A histidine on a β-strand, with other histidines on the strands nearby, marks this site on a DUF1876 domain-containing protein. The site takes in a strand face, a loop and part of a helix, and the binder is a 112-residue nanobody.

Target sequence: MSHTVEWKARLHIFEDDEGTTKAHLVLDTGTTALTGHGAAHCHPADANVPEIGDELAAGRAMNDLARKLLQAAERDIEGTGAPRPGTHQAAGWLL

Starting nanobody: EVQLVESGGGLVQAGGSLRLSCVASGITISDNELAWYRQPPGNERDWVATIFGEDTFYADSVKGRFTVSRDNAKNTLYLQMNSLEPEDTATYYCWDFDNRIWGQGTLVTVSS

The predicted pose of the binder on its target:
Amino acid sequence: MSHTVEWKARLHIFEDDEGTTKAHLVLDTGTTALTGHGAAHCHPADANVPEIGDELAAGRAMNDLARKLLQAAERDIEGTGAPRPGTHQAAGWLL
Amino acid sequence: EVQLVESGGGLVQAGGSLRLSCVASGITISDNELAWYRQPPGNERDWVATIFGEDTFYADSVKGRFTVSRDNAKNTLYLQMNSLEPEDTATYYCWDFDNRIWGQGTLVTVSS
């Protein structure tokens, strides 16, 4: 029987007075939570296209979250009693 | 061992205020990204607020009413809750993103 879970992600984008855009991404999995951060600086020549700063910051936050999520999966796999390096008995996951 | 312990919950009437505390041990919270979450009865745990460095972030439902802060000398995270509403009734948890650990929760009940 298949099983579906839903995770919730919330992205906030903040622009400061100095042309810096920051992105804060929160991922909730129901049992744990992760965050990703990204930033971009929009030069005055790019001031008329604020979407570029938003896109860069958001993309960087998503990349940061993805890296942290994979790291969390690695830690959780080790916590299941995965063999020490050099000894392999049964690994249920591909890394 | 890292441990987070919440306190300050209780019964309060609508329009009232409470301040929650989360005391951390085994870590220095000034460098960590920390958050408050809440779980309303019969519902999933929802994000409330995050503090990271000097930046604070709030869910839309609490923005302007709740304030997250920390006291480095006491190694404590706070949530100041003002203008409480019955829909704020929940068990409130602190969460450390860096250490991936939850507190035990503190119950807030807001009566009309």

Residues are numbered sequentially along each chain, not by an antibody scheme. All structures and binding outcomes here are computed predictions, not measurements.

That histidine is the target's His24, and at the start the binder's Trp47, Thr50 and Phe57 all lie against it. The binder's CDR3 meets the target from Thr32 to Thr35 and extends to Arg75 and Asp76 on the helix. Each mutant makes one substitution in the incumbent, the best design so far, and is compared with it.

The Phe97→Met mutant is predicted to leave the binder about as able to bind the target. In CDR3, Phe97 rests on the target's Ala33, Leu34 and Thr35; methionine keeps Leu34, gives up the other two and reaches Lys68 on the helix. Elsewhere, the binder's Arg45 replaces its Tyr37 as the partner of the target's Asp28. The aromatic ring appears dispensable, but the starting design remains the incumbent.

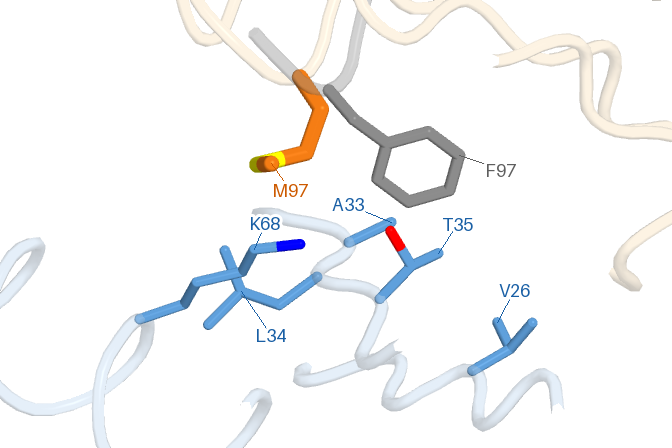
Phe97→Met near the target's Ala33, Leu34, Thr35 and Lys68, with the old side chain in gray, the new one in orange and target residues in blue. The close-ups each come from a single predicted structure, whose polar contacts are dashed; the text counts only contacts that most of the models share.

The Phe97→Glu mutant is modelled to engage the target far more strongly than the incumbent. Glutamate still lies against the target's Leu34 and Thr35, but adds hydrogen bonds to the backbone and side chain of Thr35 and a salt bridge to Lys68. The rearrangement around Asp28 also occurs with methionine, so the gain probably comes from the carboxylate, which satisfies polar groups that a phenyl ring cannot. Glu97 is carried forward.

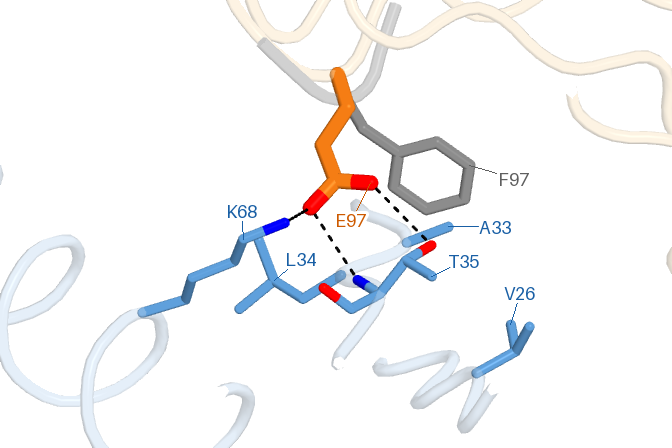
Phe97→Glu with the target's Ala33, Leu34, Thr35 and Lys68.

The computed effect of Trp95→Val on binding is strongly negative. Trp95, in CDR3, covers the target's Thr32 and Ala33 and hydrogen-bonds to the Ala33 backbone. Valine is hydrophobic too, but is much smaller and has no side-chain donor. The mutant yields no reliable pose, so its contacts cannot be read, and Trp95 stays.

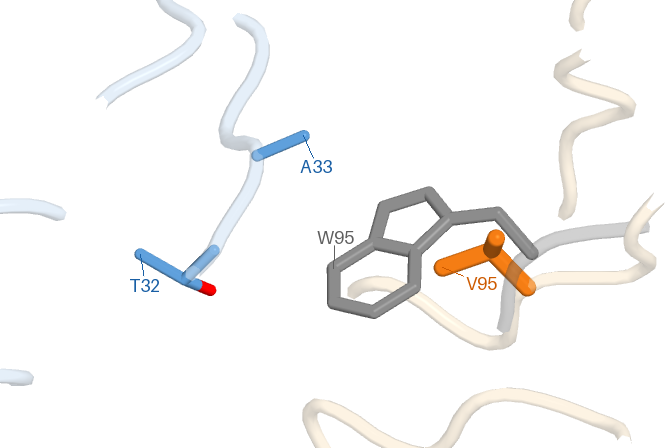
Trp95→Val beside the target's Thr32 and Ala33.

The Trp95→Asp mutant is expected to leave the binder far less able to bind. Again the model cannot place it with confidence. Aspartate is polar, yet its carboxylate cannot donate a hydrogen bond as the indole NH does. Both replacements remove a broad ring and a donor together, so either loss could be responsible.

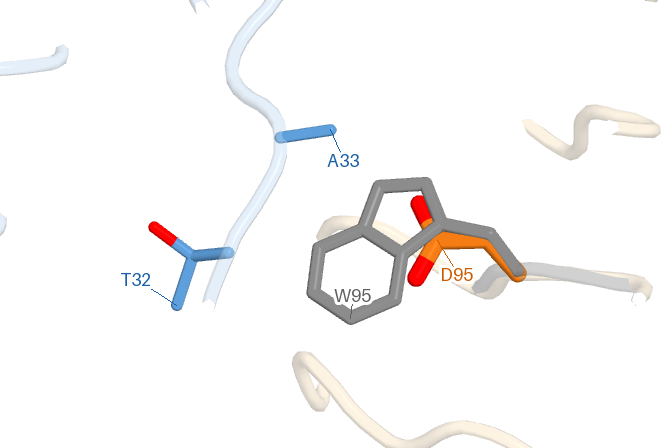
Trp95→Asp, laid onto the earlier design's pose, with the target's Thr32 and Ala33.

The Phe52→Tyr mutant is predicted to engage the target about as strongly as the incumbent. Either ring at this CDR2 position leans on the target's His37, and the added hydroxyl finds no partner on the target. The substitution is not kept.

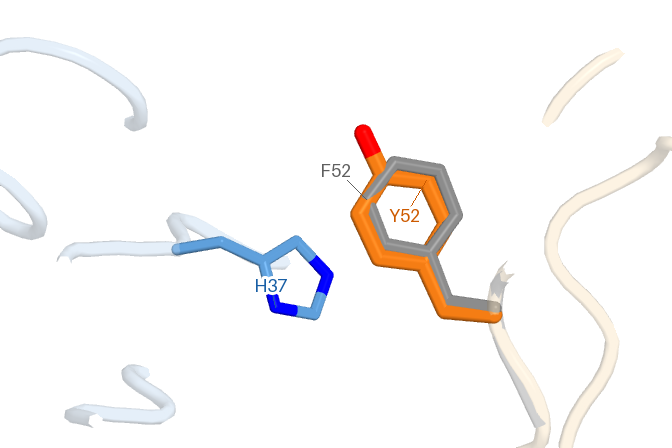
Phe52→Tyr next to the target's His37.

The modelled effect of Phe52→Ile is essentially neutral. Isoleucine loses the contact with His37 and makes no other lasting one, while the binder's Glu33 stops packing against the target's Thr35. Since these losses cost so little, the ring at 52 probably contributes little. The incumbent is unchanged.

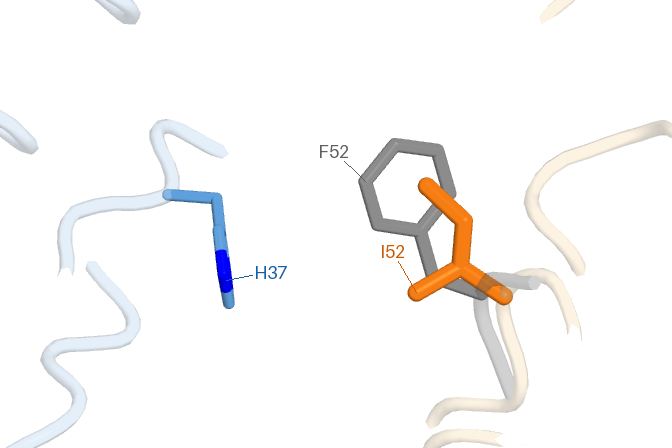
Phe52→Ile with the target's His37.

The Glu97→Ser mutant is predicted to leave the binder less able to bind. Serine only grazes the target's Ala33 and Thr35, and both the hydrogen bonds to Thr35 and the salt bridge to Lys68 disappear. Polarity alone seems insufficient without glutamate's reach and charge, and Glu97 stays.

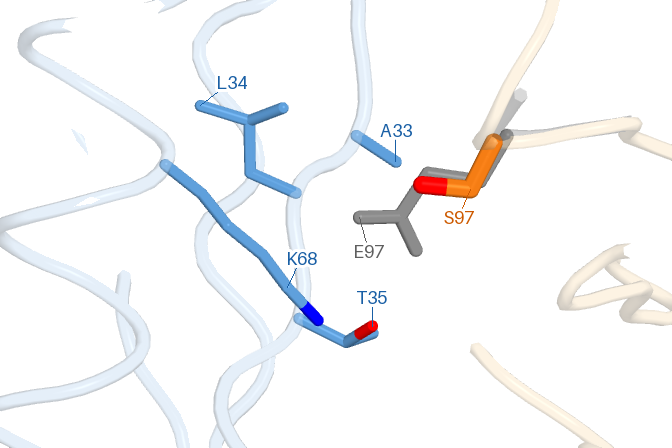
Glu97→Ser among the target's Ala33, Leu34, Thr35 and Lys68.

The Phe57→Val mutant is computed to engage the target less strongly than the incumbent. Phe57, in CDR2, spans the target's Phe14, Lys22, His24 and His37, whereas valine retains only Phe14 and His24. A short, branched side chain may fill this stretch of the strand face poorly. A new salt bridge between the binder's Asp46 and the target's Arg10 does not make up the difference, and the mutant is set aside.

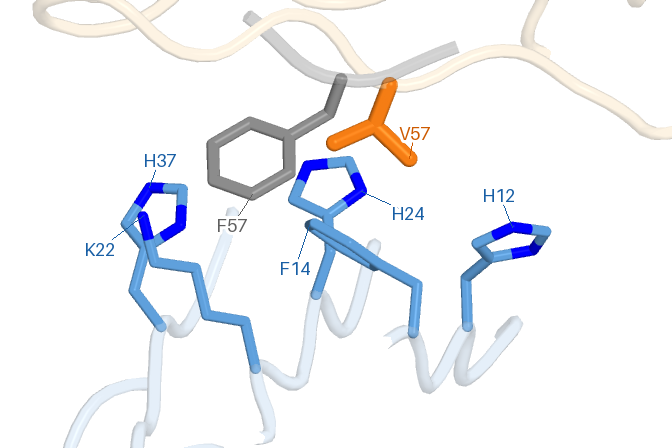
Phe57→Val over the target's Phe14, Lys22, His24 and His37.

The predicted effect of Glu97→Arg is strongly negative, and no dependable pose emerges. The substitution removes the carboxylate that pairs with the target's Thr35 and Lys68 and puts a bulky positive group in its place. Repulsion from Lys68 is a plausible reason why it fares worse than serine. Glu97 is retained.

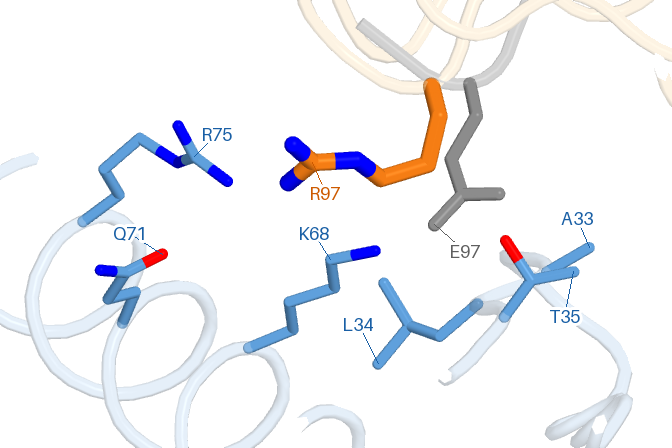
Glu97→Arg with the target's Thr35, Lys68, Gln71 and Arg75.

The Thr50→Tyr mutant is expected to leave the binder better able to bind. Thr50, in CDR2, touches only the target's His24, to which it hydrogen-bonds. Tyrosine gives up that bond but lies across His24, Thr35 and His37, while the binder's Glu33 loses its hold on His37 and its packing on Thr35. A broad ring with a polar tip seems to suit this histidine-rich surface well enough to outweigh those losses. Tyr50 joins Glu97 in the incumbent.

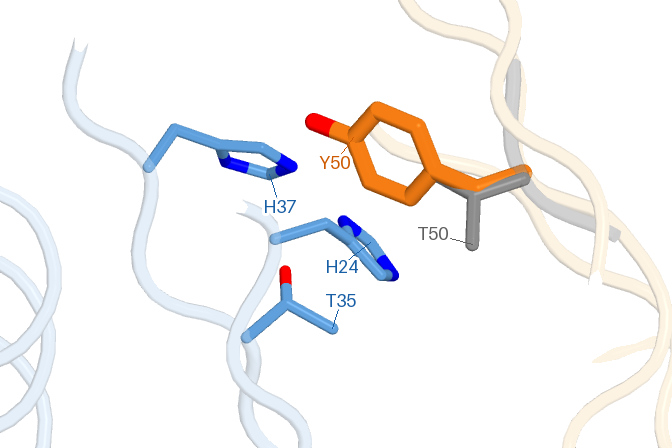
Thr50→Tyr against the target's His24, Thr35 and His37.

The Arg100→Val mutant is modelled to engage the target far less strongly than the incumbent. Arg100, in CDR3, forms a salt bridge with the target's Asp76 and lies along Arg75 despite their like charges. Valine merely brushes Thr32 and Arg75. Relieving any repulsion appears to be worth much less than the lost bridge and packing, even with a new salt bridge from the binder's Asp55 to the target's Lys22. Arg100 stays.

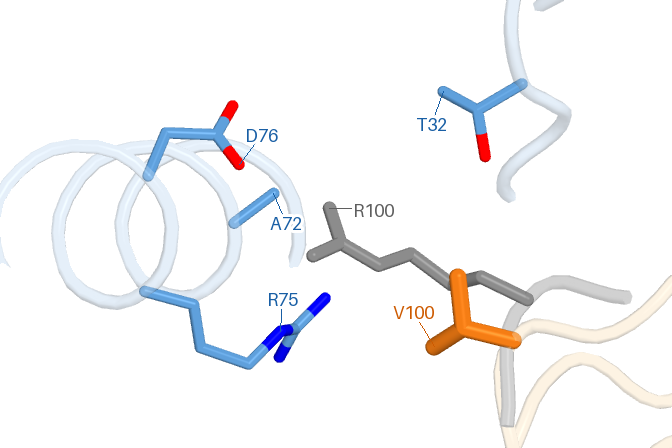
Arg100→Val near the target's Thr32, Arg75 and Asp76.

The computed effect of Arg100→Gln is negative. Glutamine hydrogen-bonds to the target's Thr32 in the loop but loses Arg75 and Asp76 on the helix. That bond may explain why the drop is smaller than with valine, though neither neutral side chain replaces the link to Asp76. The incumbent stands.

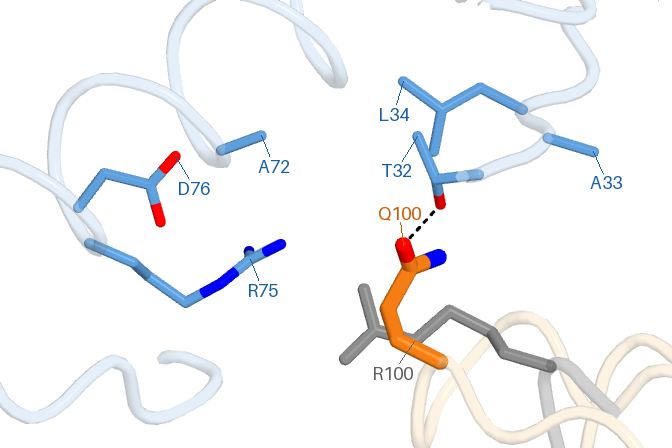
Arg100→Gln with the target's Thr32, Arg75 and Asp76.

The Asp98→Ser mutant is predicted to leave the binder just about as able to bind. Both side chains at this CDR3 position make only glancing contact with the target's Arg75, so the aspartate's charge seems to do little. The binder's Arg100 also stops packing on Arg75 at no evident cost, which suggests that its bridge to Asp76 is the more important contact. Asp98 remains.

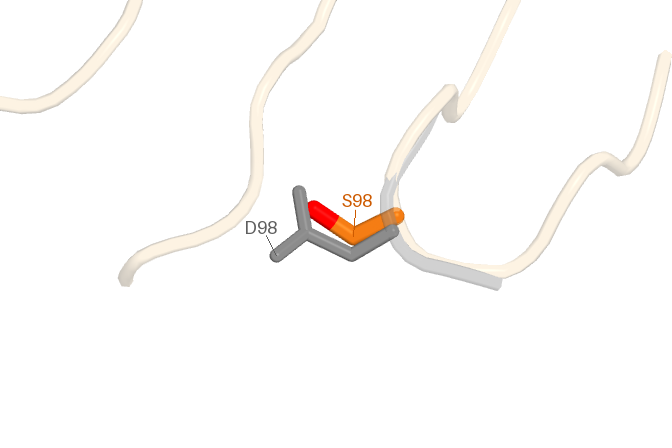
Asp98→Ser, with no target residue close enough to be drawn.

The Tyr50→Phe mutant is expected to engage the target less strongly than the incumbent. Phenylalanine keeps the target's His24 and His37 but no longer reaches Thr35, and the binder's Glu33 loses its hydrogen bond to that threonine. Only the hydroxyl differs. It makes no hydrogen bond to the target in the incumbent, so it may act by extending the ring's reach or supporting the polar contacts nearby. Tyr50 is kept.

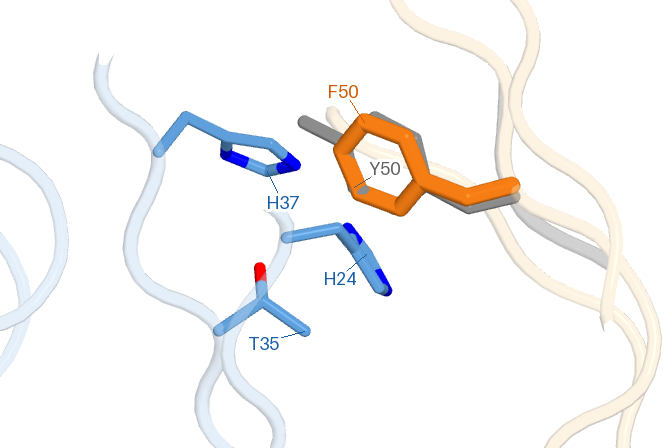
Tyr50→Phe beside the target's His24, Thr35 and His37.

The modelled effect of Phe57→Met is positive. Methionine keeps the target's Phe14 and His24 and releases Lys22 and His37. The binder's Trp47 now also packs on Phe14, while its Tyr50 loses Thr35. Valine touches the same target residues as methionine yet fares worse, so the direct contacts do not explain the gain. A longer, flexible chain may fit more closely and let Trp47 settle against Phe14. Met57 is carried forward.

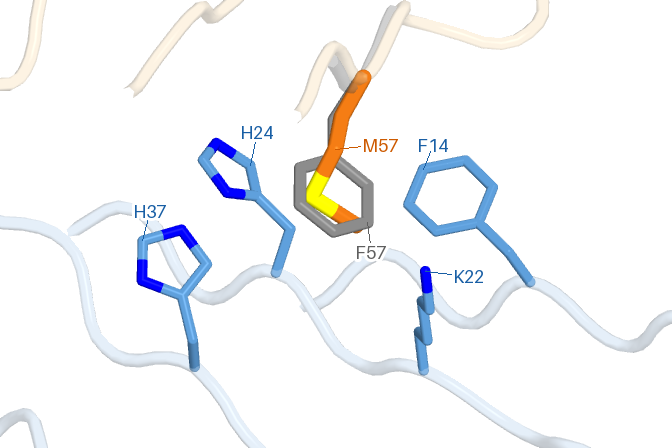
Phe57→Met over the target's Phe14, Lys22, His24 and His37.

The Tyr50→Thr mutant, which restores the original residue alongside Met57, is predicted to leave the binder less able to bind. Where tyrosine covers the target's His24 and His37, threonine scarcely reaches His24. The binder's Glu33 regains its hydrogen bond and packing with His37, but this apparently cannot replace the ring, and Tyr50 stays.

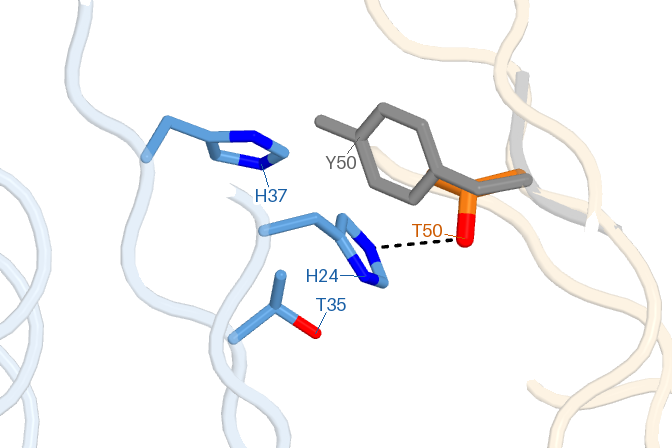
Tyr50→Thr with the target's His24, Thr35 and His37.

The best design overall carries Thr50→Tyr + Phe57→Met + Phe97→Glu. It is predicted to bind far better than the start, and its interface is modelled with confidence.

Final nanobody: EVQLVESGGGLVQAGGSLRLSCVASGITISDNELAWYRQPPGNERDWVAYIFGEDTMYADSVKGRFTVSRDNAKNTLYLQMNSLEPEDTATYYCWDEDNRIWGQGTLVTVSS

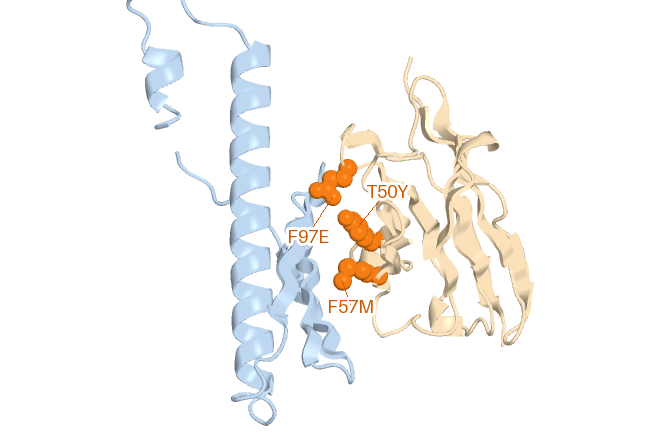
The final complex, with the target in pale blue, the binder in pale orange and the side chains that differ from the start as orange spheres.

The predictions favor a binder anchored through CDR3. They call for glutamate at 97 to join the target's Thr35 and Lys68, tryptophan at 95 to cover Thr32 and Ala33 and bond to the backbone, and arginine at 100 to reach Asp76. In CDR2 they prefer tyrosine at 50, across the target's His24 and His37, and a flexible hydrophobic methionine at 57, against Phe14 and His24.

Positions 52 and 98 tolerate the substitutions tried. The framework contacts are untested, among them the binder's Trp47 on the strand face and the salt bridges from its Glu44, Arg45 and Asp46 to the target's Lys8, Asp28 and Arg10, respectively. The predictions argue most strongly against a small residue at 95, a positive charge at 97 and a short hydrophobic residue at 100. They also disfavor serine at 97, glutamine at 100, valine at 57, and the loss of either the ring or the hydroxyl at 50.